# Mutating a minibinder against an Ogataea PCI domain-containing protein

Target, a PCI domain-containing protein from Ogataea: MRNTYSLQFNEYGDVWRQNPTAVSELFAFGTVSDYMNNKALLGELTDHQLLKLRQLTLMSLARQKTLSFDTVAEQLACSDVVRTLALLARTPLLELEIDELAGQVTVKKASPRDIWVHGDPKTTFTKPLKINDLLKELNYDTETATSTLKRRLES

Starting minibinder: MKLLPIIEVEINGKPRLALAVLMKSGYYEPIYAVPEDVKEGEEIELDLDGEKYRAIRVPKDMVVLN

This is the structural model for those sequences.
């Protein structure tokens, strides 16, 4: 029996590249919000698929590091935030610190979601992460980092 | 041309290669899975979002992860 949890998070992009359907695009680049806004296109997900999509959505939100429970409830479309977060954290892909008193969760570790790269099929309803957007979010100084990398490799 | 590291990481219990960024803190942050046939010290070219990058596989013993 094939288990959807056996697919690597970072491998959903490869599934989509081989067969670019609406559902494969959703799991590669999409969120719970993308699903809710496009149900006519996507049809009904199973409970197992929706749980996975919530997990993937949390991984997308992880760049914010700390998220309020209100944000989690809204973005994951869930009412019991603490229970939902506990279920989603049953994976090596995520490490969470839940602070019930502060009403927030800190994402200590998250595996990366797939990025869209040049030459990939065009997406139809998702907004995939691109490497240049990631580098801008990190305020990444490419020249300094390149020089440091070269120096490390020489020594 | 921009140079990015390729590092070995563990994904779902298996070693995989990932394109990474070298952070100002000195740690490597993995961002994208790459083919497993890149050898240590080998450089490849990637076309990412309309821009070309060079990527070099960093020896495992030189990699520091956060």
């Amino acid at each position: 029996m094939r288990n959807t949890y056996s697919l690597q998070f970072n491998e959903y992009g490869d599934v989509w590249r081989q067969n670019p359907t609406a559902v494969s695009e959703l799991f590669a680049f999409g969120t719970v919000s993308d699903y809710m806004n496009n149900k006519a296109l996507l049809g009904e997900l199973t409970d197992h698929q929706l749980l996975k999509l919530r997990q993937l959505t949390l991984m997308s939100l992880a760049r914010q590091k700390t998220l309020s429970f209100d944000t989690v409830a809204e973005q994951l479309a869930c009412s019991d935030v603490v229970r939902t977060l506990a279920l989603l954290a049953r994976t090596p892909l995520l490490e969470l610190e839940i602070d019930e008193l502060a009403g927030q969760v800190t994402v200590k570790k998250a595996s990366p979601r797939d990025i869209w790269v040049h030459g990939d099929p065009k997406t139809t309803f998702t907004k995939p992460l691109k490497i240049n957007d990631l580098l801008k979010e990190l305020n990444y100084d490419t020249e300094t980092a390149t020089s440091t990398l070269k120096r490390r490799l020489e020594s | 041309m921009k140079l990015l590291p390729i590092i070995e990481v563990e994904i779902n219990g298996k070693p995989r290669l990932a394109l990474a960024v070298l952070m100002k803190s000195g740690y490597y942050e993995p961002i994208y899975a790459v083919p497993e046939d890149v050898k240590e010290g080998e450089e490849i070219e990637l076309d990412l979002d309309g821009e070309k990058y060079r990527a070099i596989r960093v020896p495992k013993d030189m990699v520091v992860l956060n």

Nothing was measured experimentally; all structures and binding outcomes were computational predictions.

## 1. Ile11 to Tyr, Leu22 to Asn, Pro30 to Val

Once Ile11 to Tyr, Leu22 to Asn and Pro30 to Val were made, the binder was predicted to grip far more loosely than the starting design, which remained the template for further mutations. Leu22 had lain against target Thr148, Leu149 and Arg152, its backbone hydrogen-bonded to target Tyr140. Ile11 and Pro30 had only grazed target Gln8 and Pro112, respectively. The variant could not be placed reliably. Putting polar Asn at a hydrophobic contact was a likely cause, though not an isolated one.

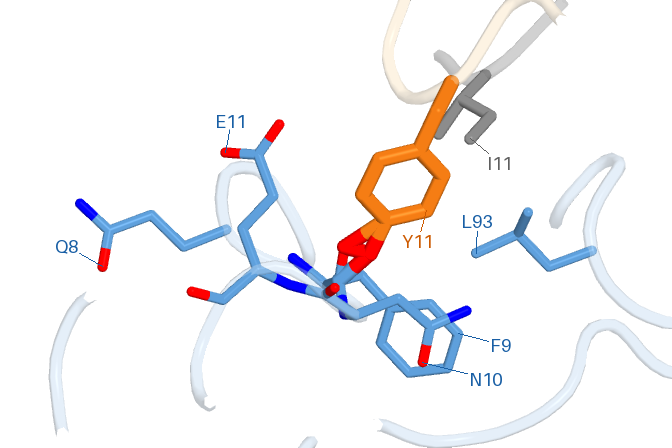
Binder Ile11 to Tyr, old side chain gray and new orange, with target Gln8, Phe9, Asn10 and Glu11 in blue. Here and below, any dashes link polar atoms that lie close in one sampled model; the text counts only contacts that most of the models share.

## 2. Ala33 to Gln

The Ala33 to Gln variant's predicted grip was about the same as before, so the template stayed. Ala33 had rested on target Asn10, whereas Gln only brushed target Phe9 and Asp14. Binder Pro30 gained a contact with target Tyr5, possibly offsetting that loss.

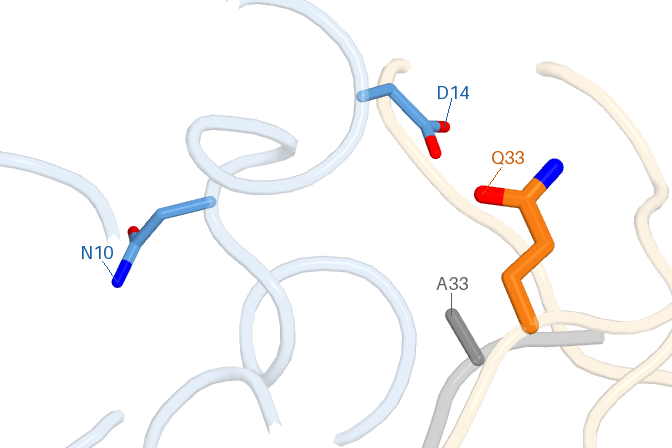
Binder Ala33 to Gln, with target Asn10 and Asp14.

## 3. Met23 to Glu, Val63 to Lys

Within the binder, Met23 to Glu and Val63 to Lys decreased predicted affinity and were dropped. Neither original residue had touched the target consistently, and the variant had no dependable binding position, so the contacts did not explain the decline.

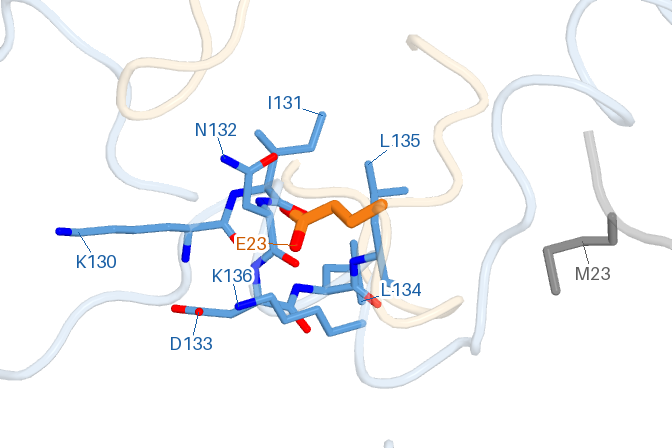
Binder Met23 to Glu, overlaid on the template's pose, with target Lys130 through Lys136.

## 4. Gly26 to Gln, Asp49 to Gln

With Gly26 to Gln and Asp49 to Gln, the binder was expected to hold far more loosely than the template, which was retained. The Gly26 backbone had hydrogen-bonded to target Arg152, and Asp49 had formed a salt bridge with target Lys130. No trustworthy complex emerged. Gln lacks both glycine's backbone freedom and aspartate's charge, so either mutation could have been responsible.

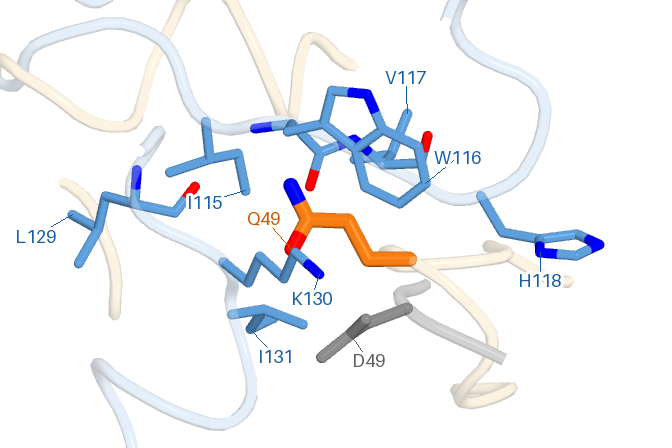
Binder Asp49 to Gln, overlaid on the template's pose, with target Val117, His118, Lys130 and Ile131.

## 5. Val21 to Leu

The Val21 to Leu variant's modelled grip was far tighter than before, and it became the template. On the binder's second strand, Val21 had contacted target Tyr140; the longer Leu kept that contact and also reached target Leu135. Binder Met23 settled against target Tyr140, and binder Tyr28 gained a hydrogen bond to target Arg152. Fuller hydrophobic packing apparently outweighed the loss of two polar links, from binder Asp49 to target Lys130 and from binder Tyr53 to target Asn132.

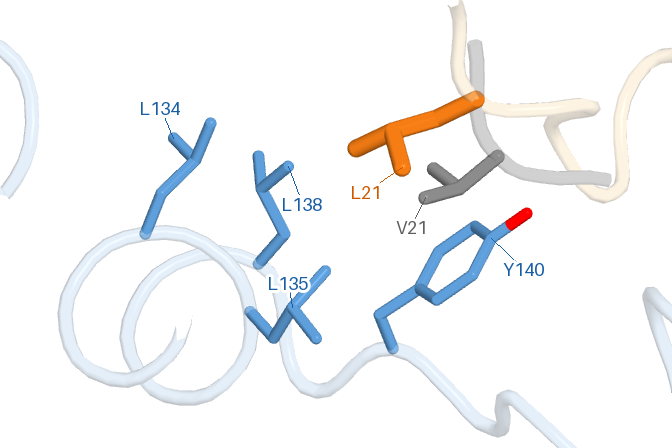
Binder Val21 to Leu, with target Leu134, Leu135, Leu138 and Tyr140.

## 6. Glu29 to Leu, Leu65 to Glu

Together, Glu29 to Leu and Leu65 to Glu increased computed affinity, and both entered the template. Position 29, on the third strand, gave up a hydrogen bond to target Tyr5 but stayed against target Pro112. Loop residue 65 lost its faint contacts with target Asn3 and Tyr5, while binder Asp49 gained one with target Asn132. Removing a charge beside the nonpolar proline may have helped, but neither mutation was tested alone.

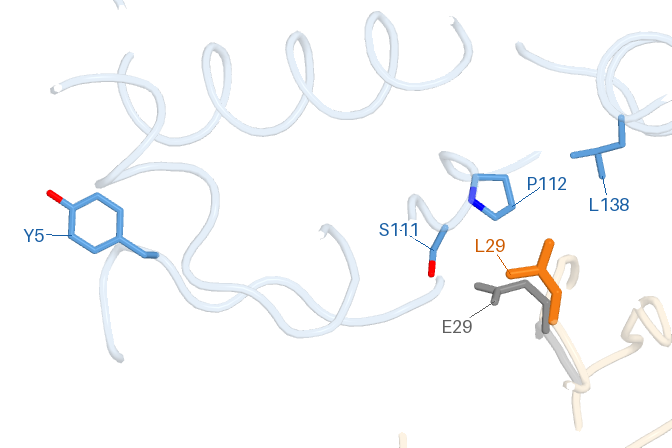
Binder Glu29 to Leu, with target Tyr5, Ser111, Pro112 and Leu138.

## 7. Leu4 to Phe, Pro5 to Asp, Glu51 to Lys

After Leu4 to Phe, Pro5 to Asp and Glu51 to Lys, the binder was predicted to grip far more loosely than the template, and the variant was discarded. Pro5 had sat against target Leu149; in a shifted pose, Asp5 instead hydrogen-bonded to target Ser147 and the Thr148 backbone. Phe4 leaned on target Ile131, and Lys51 made no lasting contact. Binder Leu3 lost its backbone hydrogen bond to target Thr146 and its contact with Leu149, suggesting that the first strand had slipped from its seat on the target helix.

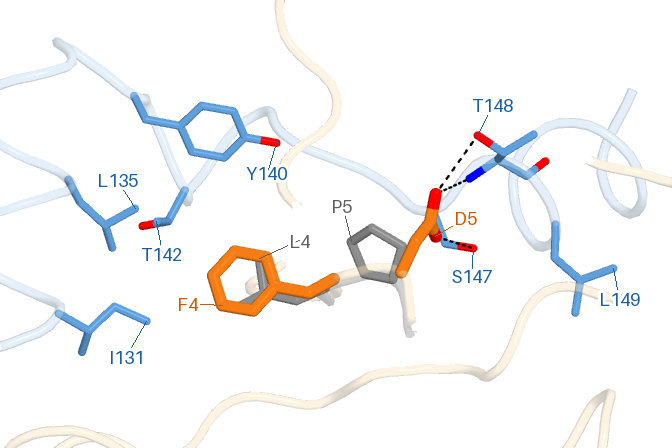
Binder Pro5 to Asp and Leu4 to Phe, with target Ile131, Ser147, Thr148 and Leu149.

## 8. Tyr53 to Phe, Arg54 to Ile, Met62 to Tyr

The variant with Tyr53 to Phe, Arg54 to Ile and Met62 to Tyr had a looser predicted grip and was not kept. Phe53 still touched target Ile131 but lacked the hydrogen bond to target Asn132, which Tyr53 had regained in this template. Binder Asp49 also lost its hold on that asparagine. Tyr62 preserved contacts with target Arg152 and Leu153, and Ile54 removed a like charge near target Lys150. The polar losses may have outweighed that relief.

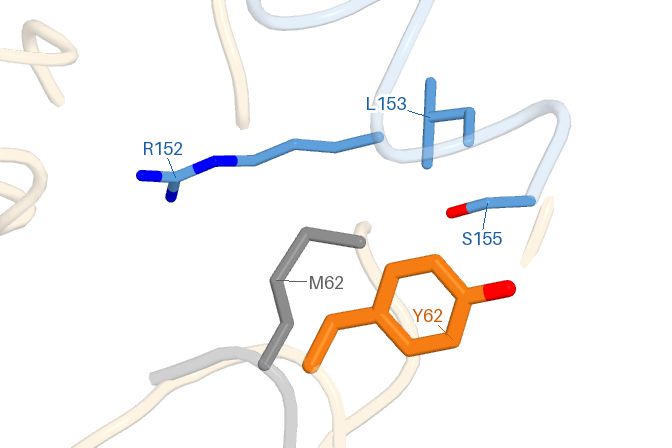
Binder Met62 to Tyr, with target Arg152, Leu153 and Ser155.

## 9. Ala18 to Tyr, Ala33 to Asn

The Ala18 to Tyr and Ala33 to Asn mutations lowered modelled affinity, leaving the template unchanged. Ala18 had contacted target Phe9, but Tyr18 lay against target Asn10, formerly the partner of binder Ala33. Asn33 only skimmed target Asp14. This pairing could not show which rearrangement carried the cost.

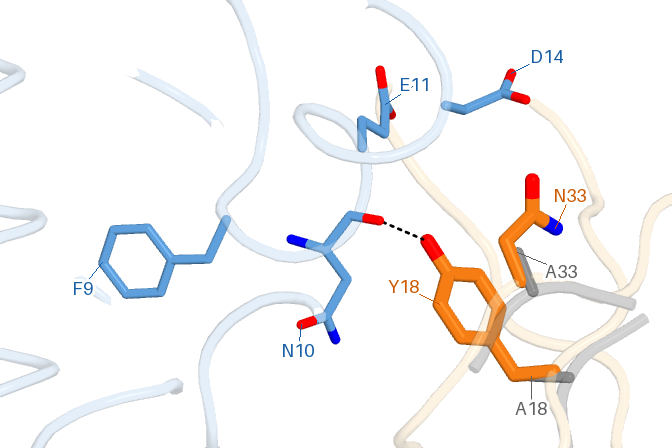
Binder Ala18 to Tyr and Ala33 to Asn, with target Phe9, Asn10, Glu11 and Asp14.

## 10. Met1 to Thr, Ile31 to Ala, Tyr32 to Ile

Once Met1 to Thr, Ile31 to Ala and Tyr32 to Ile were made, the binder was expected to grip far more loosely than the template, so none was adopted. Ile31 had nestled against target Ile131 and Leu134, and Tyr32 against target Ile115 and Val117, while Met1 had scarcely reached target Thr146. The variant's placement was uncertain, but shrinking two neighbouring side chains plausibly stripped away hydrophobic packing.

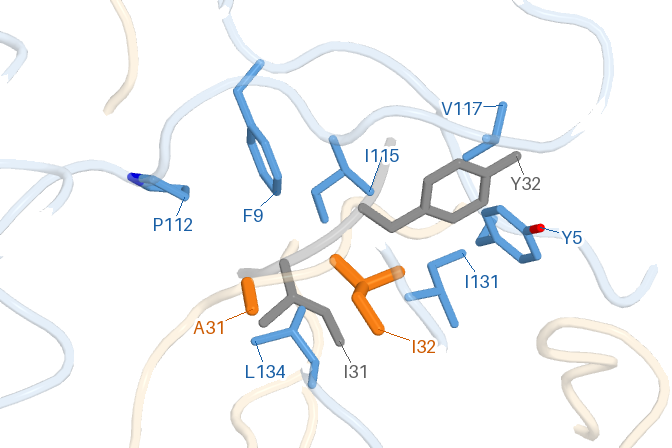
Binder Tyr32 to Ile and Ile31 to Ala, with target Ile115, Val117, Ile131 and Leu134.

## 11. Ala33 to Asn

The Ala33 to Asn variant's computed grip was looser than before, and Ala stayed. Its contact with target Asn10 gave way to glancing ones with Phe9 and Asn10. Binder Leu48 left target Val117, although binder Asp49 gained a backbone hydrogen bond to target Asn132. Asn33 alone could therefore have accounted for variant 9. Size or polarity seemed an incomplete explanation, since Gln had been tolerated here on an earlier template.

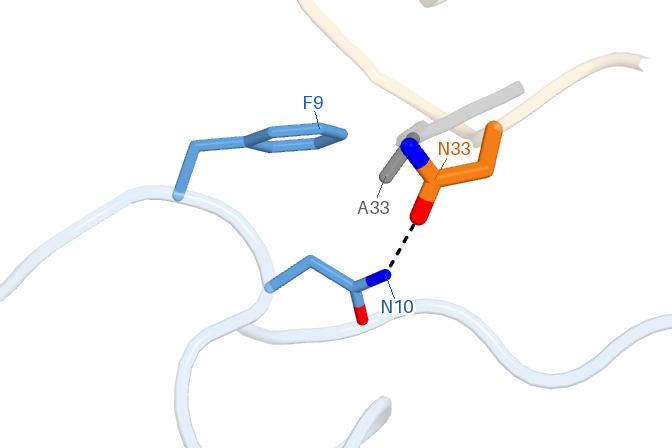
Binder Ala33 to Asn, with target Phe9 and Asn10.

## 12. Leu22 to Val, Tyr27 to Ile, Met62 to Ser

Within the binder, Leu22 to Val, Tyr27 to Ile and Met62 to Ser reduced predicted affinity and were set aside. Val22 kept the backbone hydrogen bond to target Tyr140 and the contact with Thr148, but fell short of Leu149 and Arg152. Ser62 lost target Arg152 and Leu153, and binder Met23 left target Tyr140. Position 27 had no stable contact either way. The shorter side chains at 22 and 62 probably covered the target helix less well.

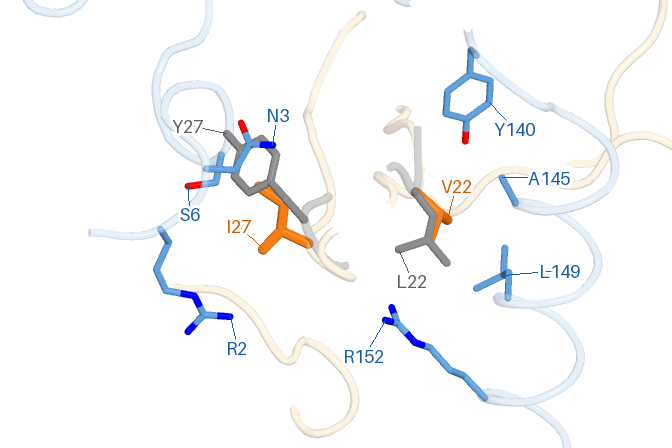
Binder Leu22 to Val and Tyr27 to Ile, with target Asn3, Tyr140, Leu149 and Arg152.

## 13. Ala18 to Tyr, Tyr28 to Phe, Leu29 to Gln

With Ala18 to Tyr, Tyr28 to Phe and Leu29 to Gln, the binder was predicted to grip more tightly than the template, and all three were carried forward. Tyr18 retained target Phe9 and added packing and a hydrogen bond with target Glu11. Phe28 rested against target Arg152 instead of hydrogen-bonding to it, and its backbone bonded to target Tyr5. Gln29 still met target Pro112.

Elsewhere, binder Tyr32 gained a hydrogen bond to target Asp120, and the binder's Met62 backbone gained one to target Arg152. Binder Leu22 and Gly26 lost that arginine, and binder Ile31 lost target Ile131. Tyrosine's ring and hydroxyl seemed suited to the aromatic and acidic patch facing position 18, but no single mutation could take the credit.

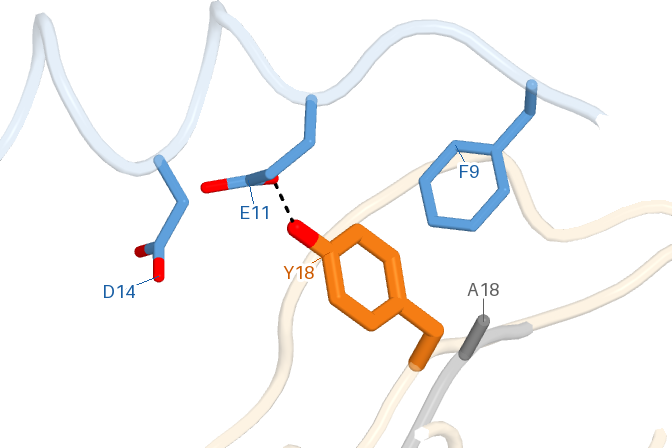
Binder Ala18 to Tyr, with target Phe9, Glu11 and Asp14.

## 14. Leu4 to Tyr, Asp49 to Lys

The Leu4 to Tyr and Asp49 to Lys variant's modelled grip was looser, and the template stood. Asp49 had contacted target Lys130 and hydrogen-bonded to the target's Ile131 backbone. Lys49 turned to target Gly119 and a salt bridge with Asp120, perhaps repelled by the target lysine. Tyr4 reached target Thr142. Despite other gains, binder Tyr18 lost its hydrogen bond to target Glu11, and binder Leu3 and Tyr32 lost packing with target Thr146 and Asp120, respectively. The new contacts apparently did not compensate.

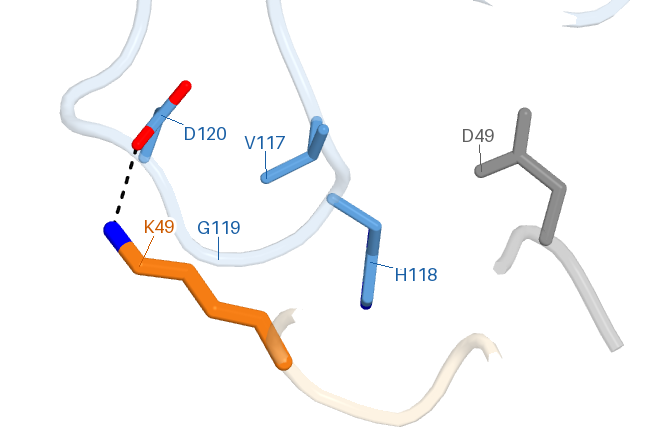
Binder Asp49 to Lys, with the template overlaid on the new pose, beside target Val117, His118, Gly119 and Asp120.

## 15. Gln29 to Leu, Ala33 to Ser, Val63 to Lys

The Gln29 to Leu, Ala33 to Ser and Val63 to Lys mutations decreased computed affinity and were not retained. Leu29 kept target Pro112, Ser33 weakened the contact with target Asp14, and Lys63 abandoned target Tyr5 for a marginal approach to the like-charged Arg152. Binder Tyr18 lost its packing with target Phe9 and hydrogen bond to Glu11, and binder Phe28 left target Arg152. These indirect losses may have mattered, but their source was unresolved.

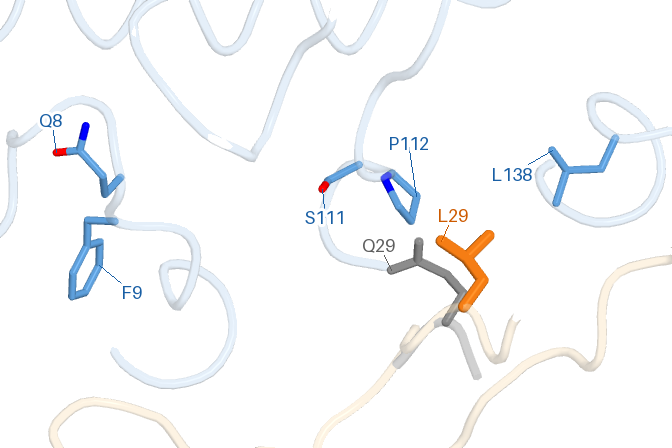
Binder Gln29 to Leu, with target Gln8, Phe9, Ser111 and Pro112.

## 16. Leu22 to Phe, Pro30 to Trp

After Leu22 to Phe and Pro30 to Trp, the binder was expected to hold more loosely than the template, which was kept. Phe22 preserved leucine's contacts and added target Arg152. Trp30 exchanged target Phe9 for Gln8, Glu11 and a backbone hydrogen bond to Asn10. Binder Tyr18 left target Phe9 and switched its hydrogen bond from target Glu11 to the Asn10 backbone, while binder Phe28 lost target Arg152. The larger rings may have displaced useful neighbours.

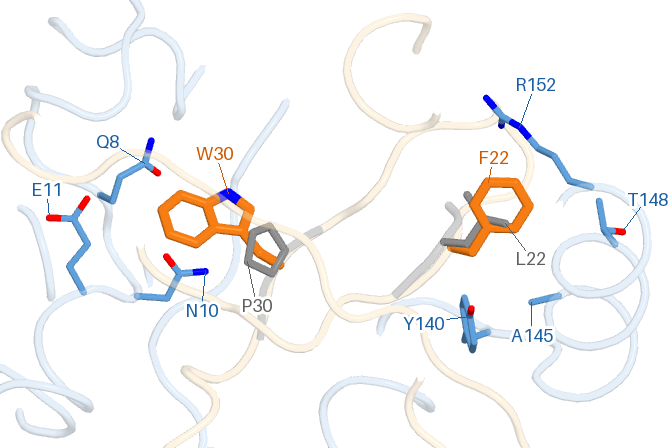
Binder Leu22 to Phe and Pro30 to Trp, with target Gln8, Asn10, Glu11, Tyr140, Thr148 and Arg152.

## The final design and what the target wants

The best design overall was variant 13: MKLLPIIEVEINGKPRLYLALLMKSGYFQPIYAVPEDVKEGEEIELDLDGEKYRAIRVPKDMVVEN

It differed from the start by Ala18 to Tyr, Val21 to Leu, Tyr28 to Phe, Glu29 to Gln and Leu65 to Glu. Its predicted binding was far stronger, with a confidently modelled interface.

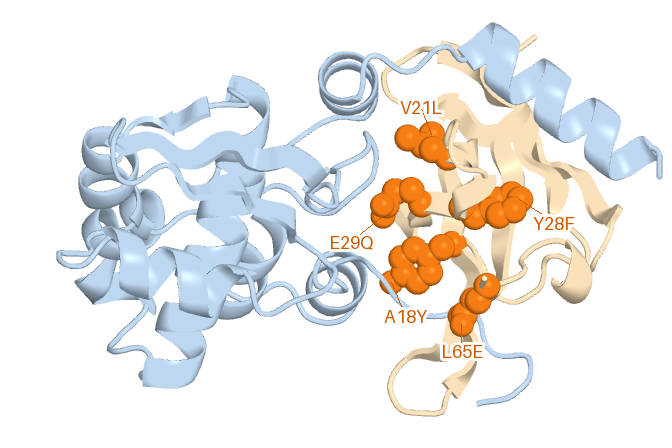
The final complex, target pale blue and binder pale orange, with side chains that differ from the start as orange spheres.

The predictions favored a hydrophobic centre with closely fitted side chains. The clearest evidence was for Leu at binder position 21, spanning target Leu135 and Tyr140. Combined mutations also pointed to keeping binder Leu3, Pro5, Leu22 and Met62 along the target helix from Thr146 to Leu153, and bulky Ile31 and Tyr32 against target Leu134, Ile115 and Val117.

Around that centre, and less certainly, they favored binder Tyr18 at target Phe9 and Glu11, an aromatic residue 28 at target Arg152, an uncharged residue 29 at target Pro112, and binder Asp49 and Tyr53 near target Lys130 through Asn132.

Asn at binder position 33 was disfavored on its own, and nothing tried there improved on Ala. The predictions also went against combinations that shortened the hydrophobic anchors, put charges at binder positions 5, 23 or 63, removed the negative charge at 49, or placed large rings at 22 and 30.